# A nanobody at the tryptophan of a viral endolysin

A tryptophan sits on a helix of this endolysin, next to an isoleucine and a glutamate, offering a broad aromatic ring and an NH that can donate a hydrogen bond. The rest of the site includes strands bearing tyrosines and an arginine, and loops rich in polar side chains. The binder was a 118-residue nanobody. All structures and binding effects described here came from computer prediction, not experiment.

Target sequence: MSSLMCMALVIFSEARGEPLKGKQAVAEVVATRSIEWNKDVCGVIYQKGQFTGIRNVKPPKEGTPARKEWEDCHAIAKKYVHDEKAVTKYKVKRPTNFTNRALYFNRGSSCSNGNYKITKIGNHVFCR

Starting nanobody: QVQLVQSGGGLVQAGGSLRLSCAASVRDFSLLRMGWYRQAPGKQRELVADIAPIGRPFYADSGKGRFTISRDNAKNTVYLQMNRLKPEDTAVYYCHARDPGRPGNTAWGQGTQVTVSS

Backbone model:
Amino acid sequence: MSSLMCMALVIFSEARGEPLKGKQAVAEVVATRSIEWNKDVCGVIYQKGQFTGIRNVKPPKEGTPARKEWEDCHAIAKKYVHDEKAVTKYKVKRPTNFTNRALYFNRGSSCSNGNYKITKIGNHVFCR
Amino acid sequence: QVQLVQSGGGLVQAGGSLRLSCAASVRDFSLLRMGWYRQAPGKQRELVADIAPIGRPFYADSGKGRFTISRDNAKNTVYLQMNRLKPEDTAVYYCHARDPGRPGNTAWGQGTQVTVSS
């Protein structure tokens, strides 16, 4: 599975129904983890105990109500992943910094596990 | 299990400097996110700085400008250099280690008192 597909799946799974900035913020967290943990995108999102809901998510079929949002998530994901032909040390890009290098997020307004609260975007709080 | 042993700290006059050290007993230190937190009397513990496995630092607002976090993977040690100390920096400082892949699997150092007198 490509880094682009993995990024699109995690945005769709974790930020469905969130505003554009909320979807970008999820992409930022994954990209920051990829760099700081030295893992590829698919390695970050399929790591045991991480993003457990993604395993049941598939791209919606054409003509279904969810298809447009899927395509929006896929388009956003392109901004955070290098072209597969690019020769780069990391396969991610970070064109935005709304989360100030957050590593975690959860729904609500308080960070889990005693994590440091950075900001709230949409229905998620972003943490480090 | 990761064990963290802190050293440094103590009493210093305002404007002075201190360097905190934290040695980790672990095989894969280079894979850990290391950090420094502080807790002043009557306040919650707050992040000061952390440093990624790749060596890239992050500073919370409390740590920007005057503090520098660094790591020496050969010595399994993380440092906090604190310059131009102010009385409001008075707190117990804690070293923290976290496995990036297991956010609940963390370790804390024993804490060291830093006291900055005017």

Residues are numbered sequentially along each chain, not by an antibody scheme. In the starting model, the nanobody's CDR3 touched the tryptophan, W37, while CDR2 stretched from the target's I35 and E36 to its R101 and R128. Every mutation was in the nanobody, and each mutant was built on and compared with the best design so far, called the reference.

## CDR2 and the tip of CDR3

The first mutant combined A52S and P57S, and predicted binding was about the same. Serine 52 rested against the target's E36 as alanine had. Position 57 kept its hydrogen bond to the target's R101, which comes from the backbone and does not require proline. The nanobody's R56 picked up a contact with I35, but the starting design remained the reference.

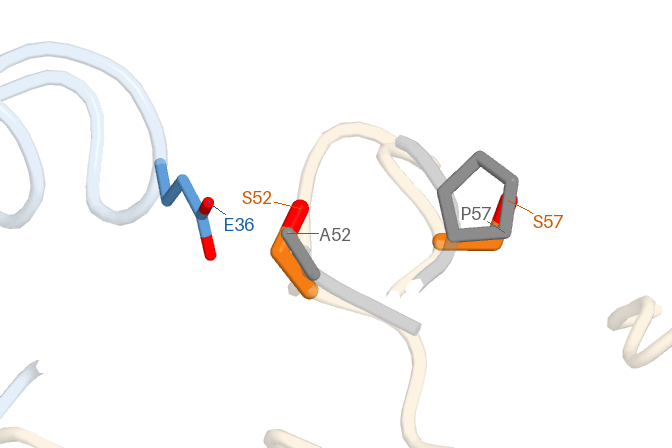
A52S and P57S near the target's E36, with old side chains in gray, new ones in orange and target residues in blue. In every panel, a dashed line is a polar contact in that particular model; some don't hold up in repeat predictions, and the text doesn't count them.

F58L with P103L was predicted to bind far worse, and the mutant could not be placed reliably on the target. The nanobody's F58 had lain against the target's N100, R101, Y116 and R128, whereas P103 only grazed the surface. An aromatic ring suits the flat faces of arginine and tyrosine, so its loss is the likelier cause, though the two mutations were not separated.

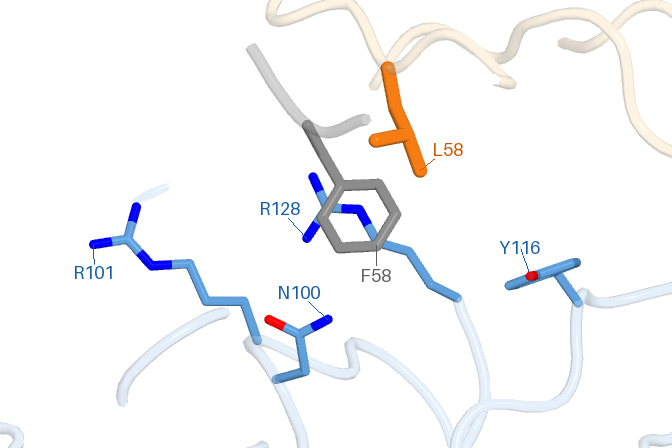
F58L with the target's N100, R101, Y116 and R128.

Computed binding also went down sharply for A52K with I54W, again without a trustworthy pose. A52 and I54 had both fitted against the target helix, at E36 and, for I54, also I35. Lysine might seem a natural partner for a glutamate, but both replacements are much larger, and crowding may have outweighed any attraction.

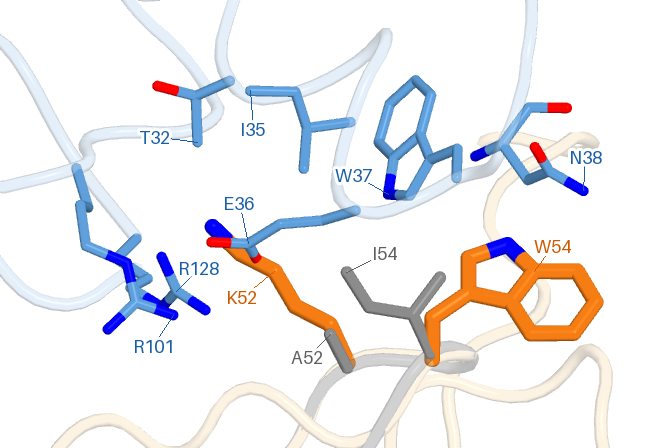
I54W and A52K laid onto the earlier pose, among the target's T32, I35, E36, W37, N38, R101 and R128.

P103V on its own was expected to enhance affinity, and it became the reference. Proline had only brushed the target's Q50, Y104 and N113, while valine settled against G49, where the absence of a side chain allows a close approach. New backbone hydrogen bonds joined the nanobody's P100 to Q47 and its D61 to Y116, and its R33 lost packing with L103 and R128. Such scattered changes suggest that the whole nanobody sat a little differently.

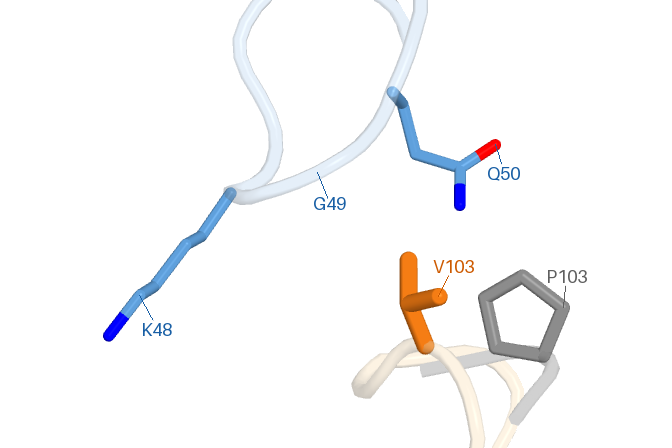
P103V beside the target's K48, G49 and Q50, with the old binder laid onto the new pose.

## CDR3 between W37 and Y104

R98I left predicted binding essentially unchanged, and it was not kept. The arginine had both packed against and hydrogen-bonded to the target's Y104, which isoleucine hardly reached. Meanwhile, the nanobody's R33 regained its contact with L103. The arginine's interactions were apparently dispensable, or offset elsewhere.

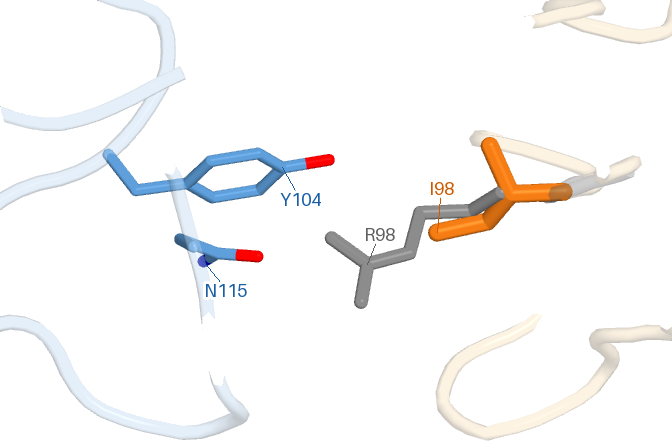
R98I with the target's Y104 and N115.

The mutant carrying R98W and G101S was expected to be a weaker binder. The new tryptophan gave up the target's Y104 to lean on W37. Serine 101 lost the backbone hydrogen bond that glycine had made to Q47 and only skimmed K39. Glycine permits backbone shapes that serine disfavors, which could explain the cost, but so could the bulk at 98.

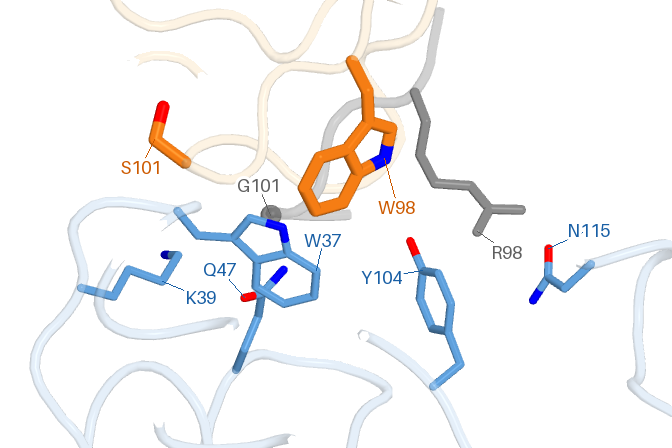
R98W and G101S with the target's W37, K39, Q47, Y104 and N115.

With P100N, predicted binding was weaker. Asparagine still lay against the target's W37 and added a hydrogen bond to it, but the backbone bond to Q47 disappeared. Elsewhere, the nanobody's I54 came off the helix and R98 stopped packing against Y104, although R33 and F58 gained contacts. Proline's rigidity may have held the loop in a shape worth more than the added bond.

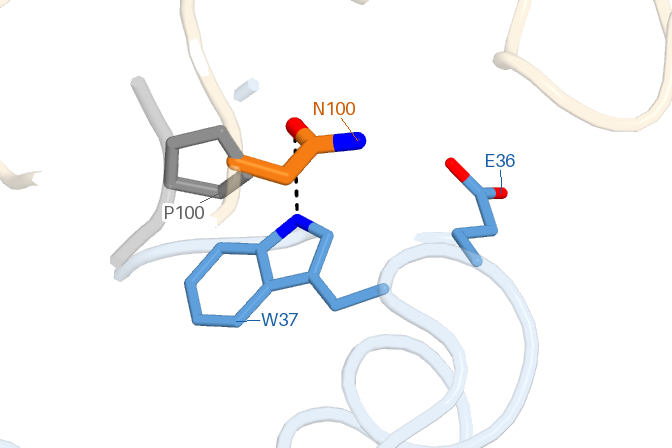
P100N next to the target's E36 and W37.

## The arginines and the helix facing CDR2

Pairing D50Y with R98N sent computed binding far down and left no dependable pose. The nanobody's D50 had formed a salt bridge with the target's R128, and tyrosine both removes the charge and needs more room. Since R98 had already been replaced without harm, D50Y is the stronger suspect, though asparagine at 98 was never tested alone.

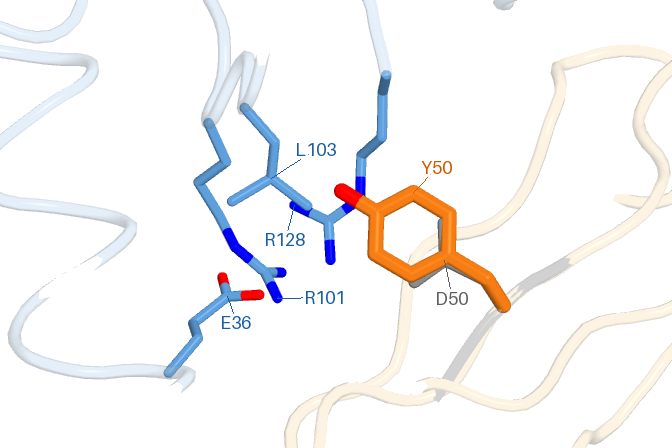
D50Y laid onto the earlier pose, with the target's E36, R101, L103 and R128.

P53I with I54Y was predicted to bind worse. Position 53 made only glancing contact with the target's E36, before and after. Tyrosine 54 stayed against E36 but lost I35, so the mutant gave up a nonpolar pairing between two isoleucines, a plausible source of the drop.

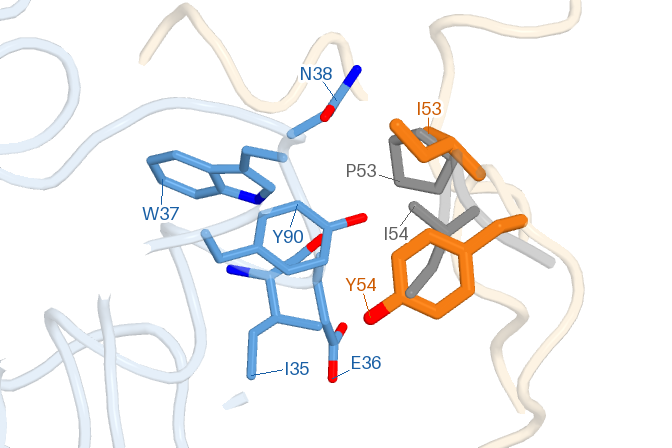
I54Y and P53I with the target's I35, E36, W37, N38 and Y90.

P57A with F58L was expected to reduce affinity greatly, and no convincing complex emerged. In the reference, P57 made its backbone bond to the target's R101, and F58 lay against N100, Y116 and R128. Alanine can in principle make the same bond, as serine had, which again points toward the missing ring.

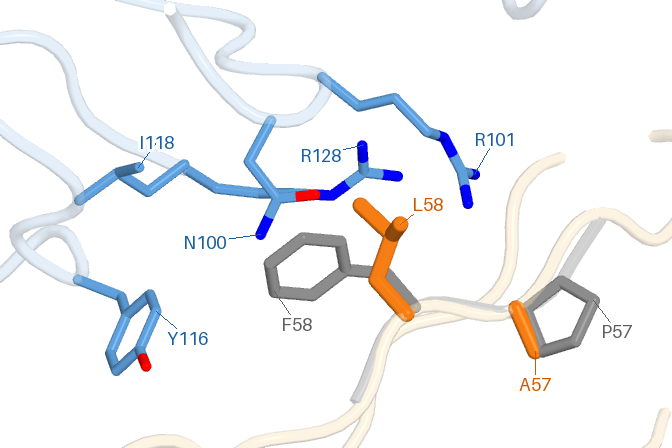
F58L and P57A laid onto the earlier pose, with the target's N100, R101, Y116, I118 and R128.

Predicted binding was far weaker for R56D with F58L, whose position on the target was also uncertain. The nanobody's R56 had rested on the target's R101, close to the like charges of both R101 and R94, so an aspartate looks electrostatically attractive. Any benefit could have been masked by F58L, which had now accompanied a large loss with three different partners.

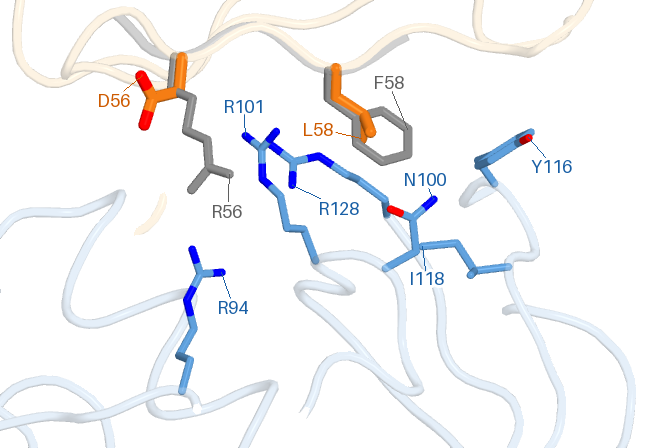
F58L and R56D laid onto the earlier pose, with the target's R94, N100, R101, Y116, I118 and R128.

The P53V and I54L mutant was expected to be a much weaker binder. Valine 53 stayed at the fringe of the target's E36. Leucine 54 only brushed I35 and Y90, where isoleucine had sat snugly on I35 and E36, and the nanobody's R98 lost its packing with Y104. Leucine and isoleucine are the same size, so branching may matter here, although losing the proline could also have reshaped the loop.

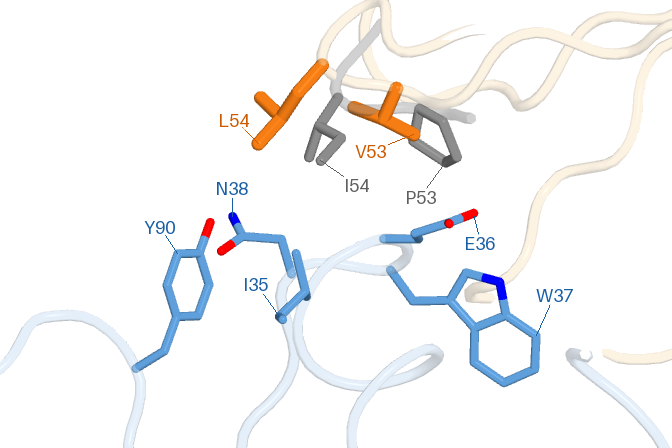
I54L and P53V with the target's I35, E36, W37, N38 and Y90.

For A52S with R56L, computed binding went up, and both mutations entered the reference. Serine 52 kept the contact with the target's E36, and the nanobody's R33 packed against R128 again. Leucine 56 touched I35, E36 and R101 only lightly, but it removed a positive charge from beside the target's R94 and R101. Relief of that repulsion is the likeliest explanation, since A52S had brought no gain when paired with P57S.

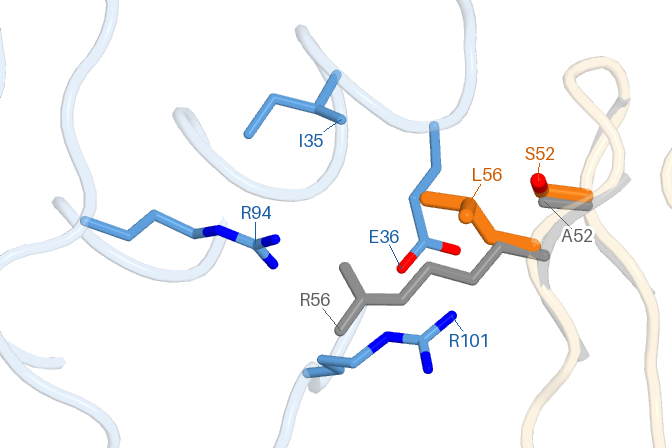
R56L and A52S with the target's I35, E36, R94 and R101.

D50Y with G101H was predicted to bind far worse, with no reliable placement. As before, tyrosine removed the salt bridge to the target's R128. Histidine also added a ring where glycine had just grazed Q47 and K48. Either mutation could have contributed.

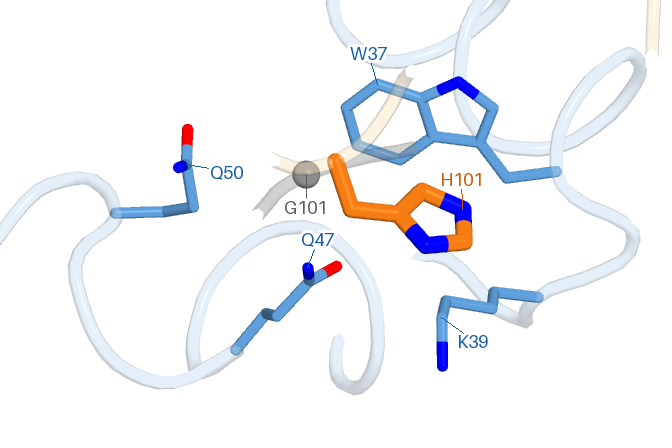
G101H with the target's W37, K39, Q47 and Q50.

L56V with P57Y was expected to cut affinity steeply, and its pose was likewise unresolved. L56 had made only light contacts, and P57 had bonded to the target's R101 through its backbone. Those contacts do not explain the loss well, though a bulky tyrosine or a valine branched close to the backbone might have distorted CDR2.

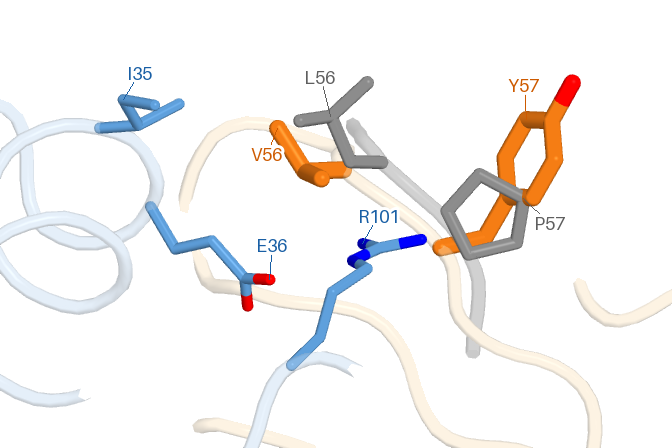
L56V and P57Y with the target's I35, E36 and R101.

## CDR1 and CDR3 around W37

R33Q with R98L was expected to be a stronger binder, and it became the reference. R33 had pressed against the target's R128, positive against positive, whereas the neutral glutamine formed a hydrogen bond with W37. Leucine 98 traded the arginine's contacts with Y104 and N115 for packing against W37, and the nanobody's V103 now reached W37 and Q50. Less repulsion and a better-enclosed tryptophan probably both helped, but neither mutation was tested alone.

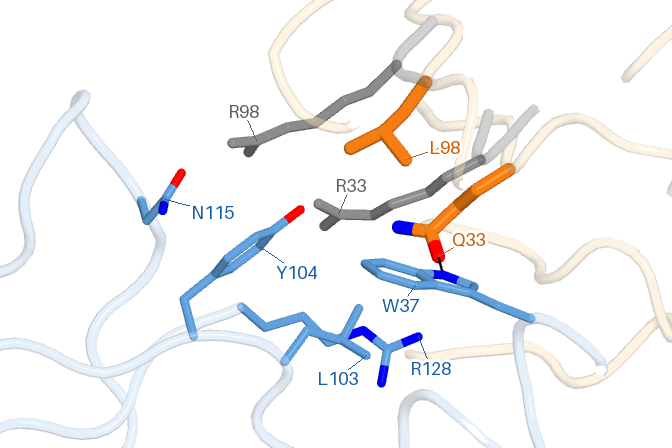
R33Q and R98L with the target's W37, L103, Y104, N115 and R128.

## The whole interface

That mutant was the best design overall, carrying R33Q, A52S, R56L, R98L and P103V. It was predicted to bind far better than the starting nanobody, with a confidently modelled interface.

Final nanobody: QVQLVQSGGGLVQAGGSLRLSCAASVRDFSLLQMGWYRQAPGKQRELVADISPIGLPFYADSGKGRFTISRDNAKNTVYLQMNRLKPEDTAVYYCHALDPGRVGNTAWGQGTQVTVSS

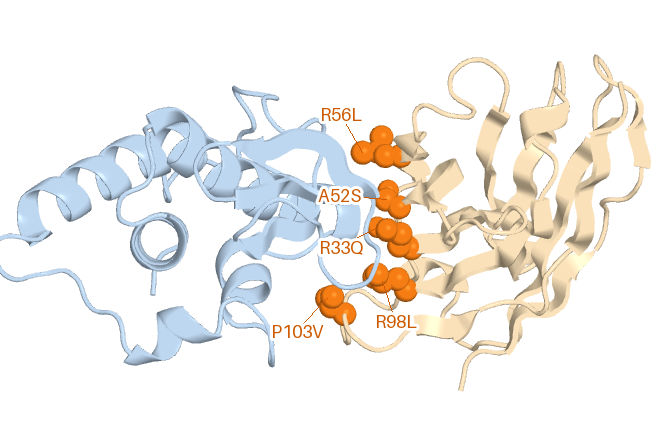
The final complex, with the target in pale blue, the nanobody in pale orange and the side chains that differ from the start as orange spheres.

The predictions favor surrounding the target's W37 with compact nonpolar side chains, here P53, L98, P100 and V103, plus a neutral hydrogen-bonding partner at 33. Contact with W37 was not enough in itself, as the mutants with W98 and N100 showed. P100 and G101 also supplied backbone bonds to the target's Q47. Along the helix, the favored arrangement was a small residue at 52 and isoleucine at 54.

At the target's arginines, the predictions favor an acidic residue at 50 for R128, an aromatic ring at 58, and an intact backbone bond from 57 to R101. The framework residues L47, A60 and D61 completed the interface at the target's Y116. The things to avoid are positive charges at 33 and 56, which face target arginines, and probably large side chains at 50, 52, 54, 57 and 101, although the evidence for both comes from paired mutations.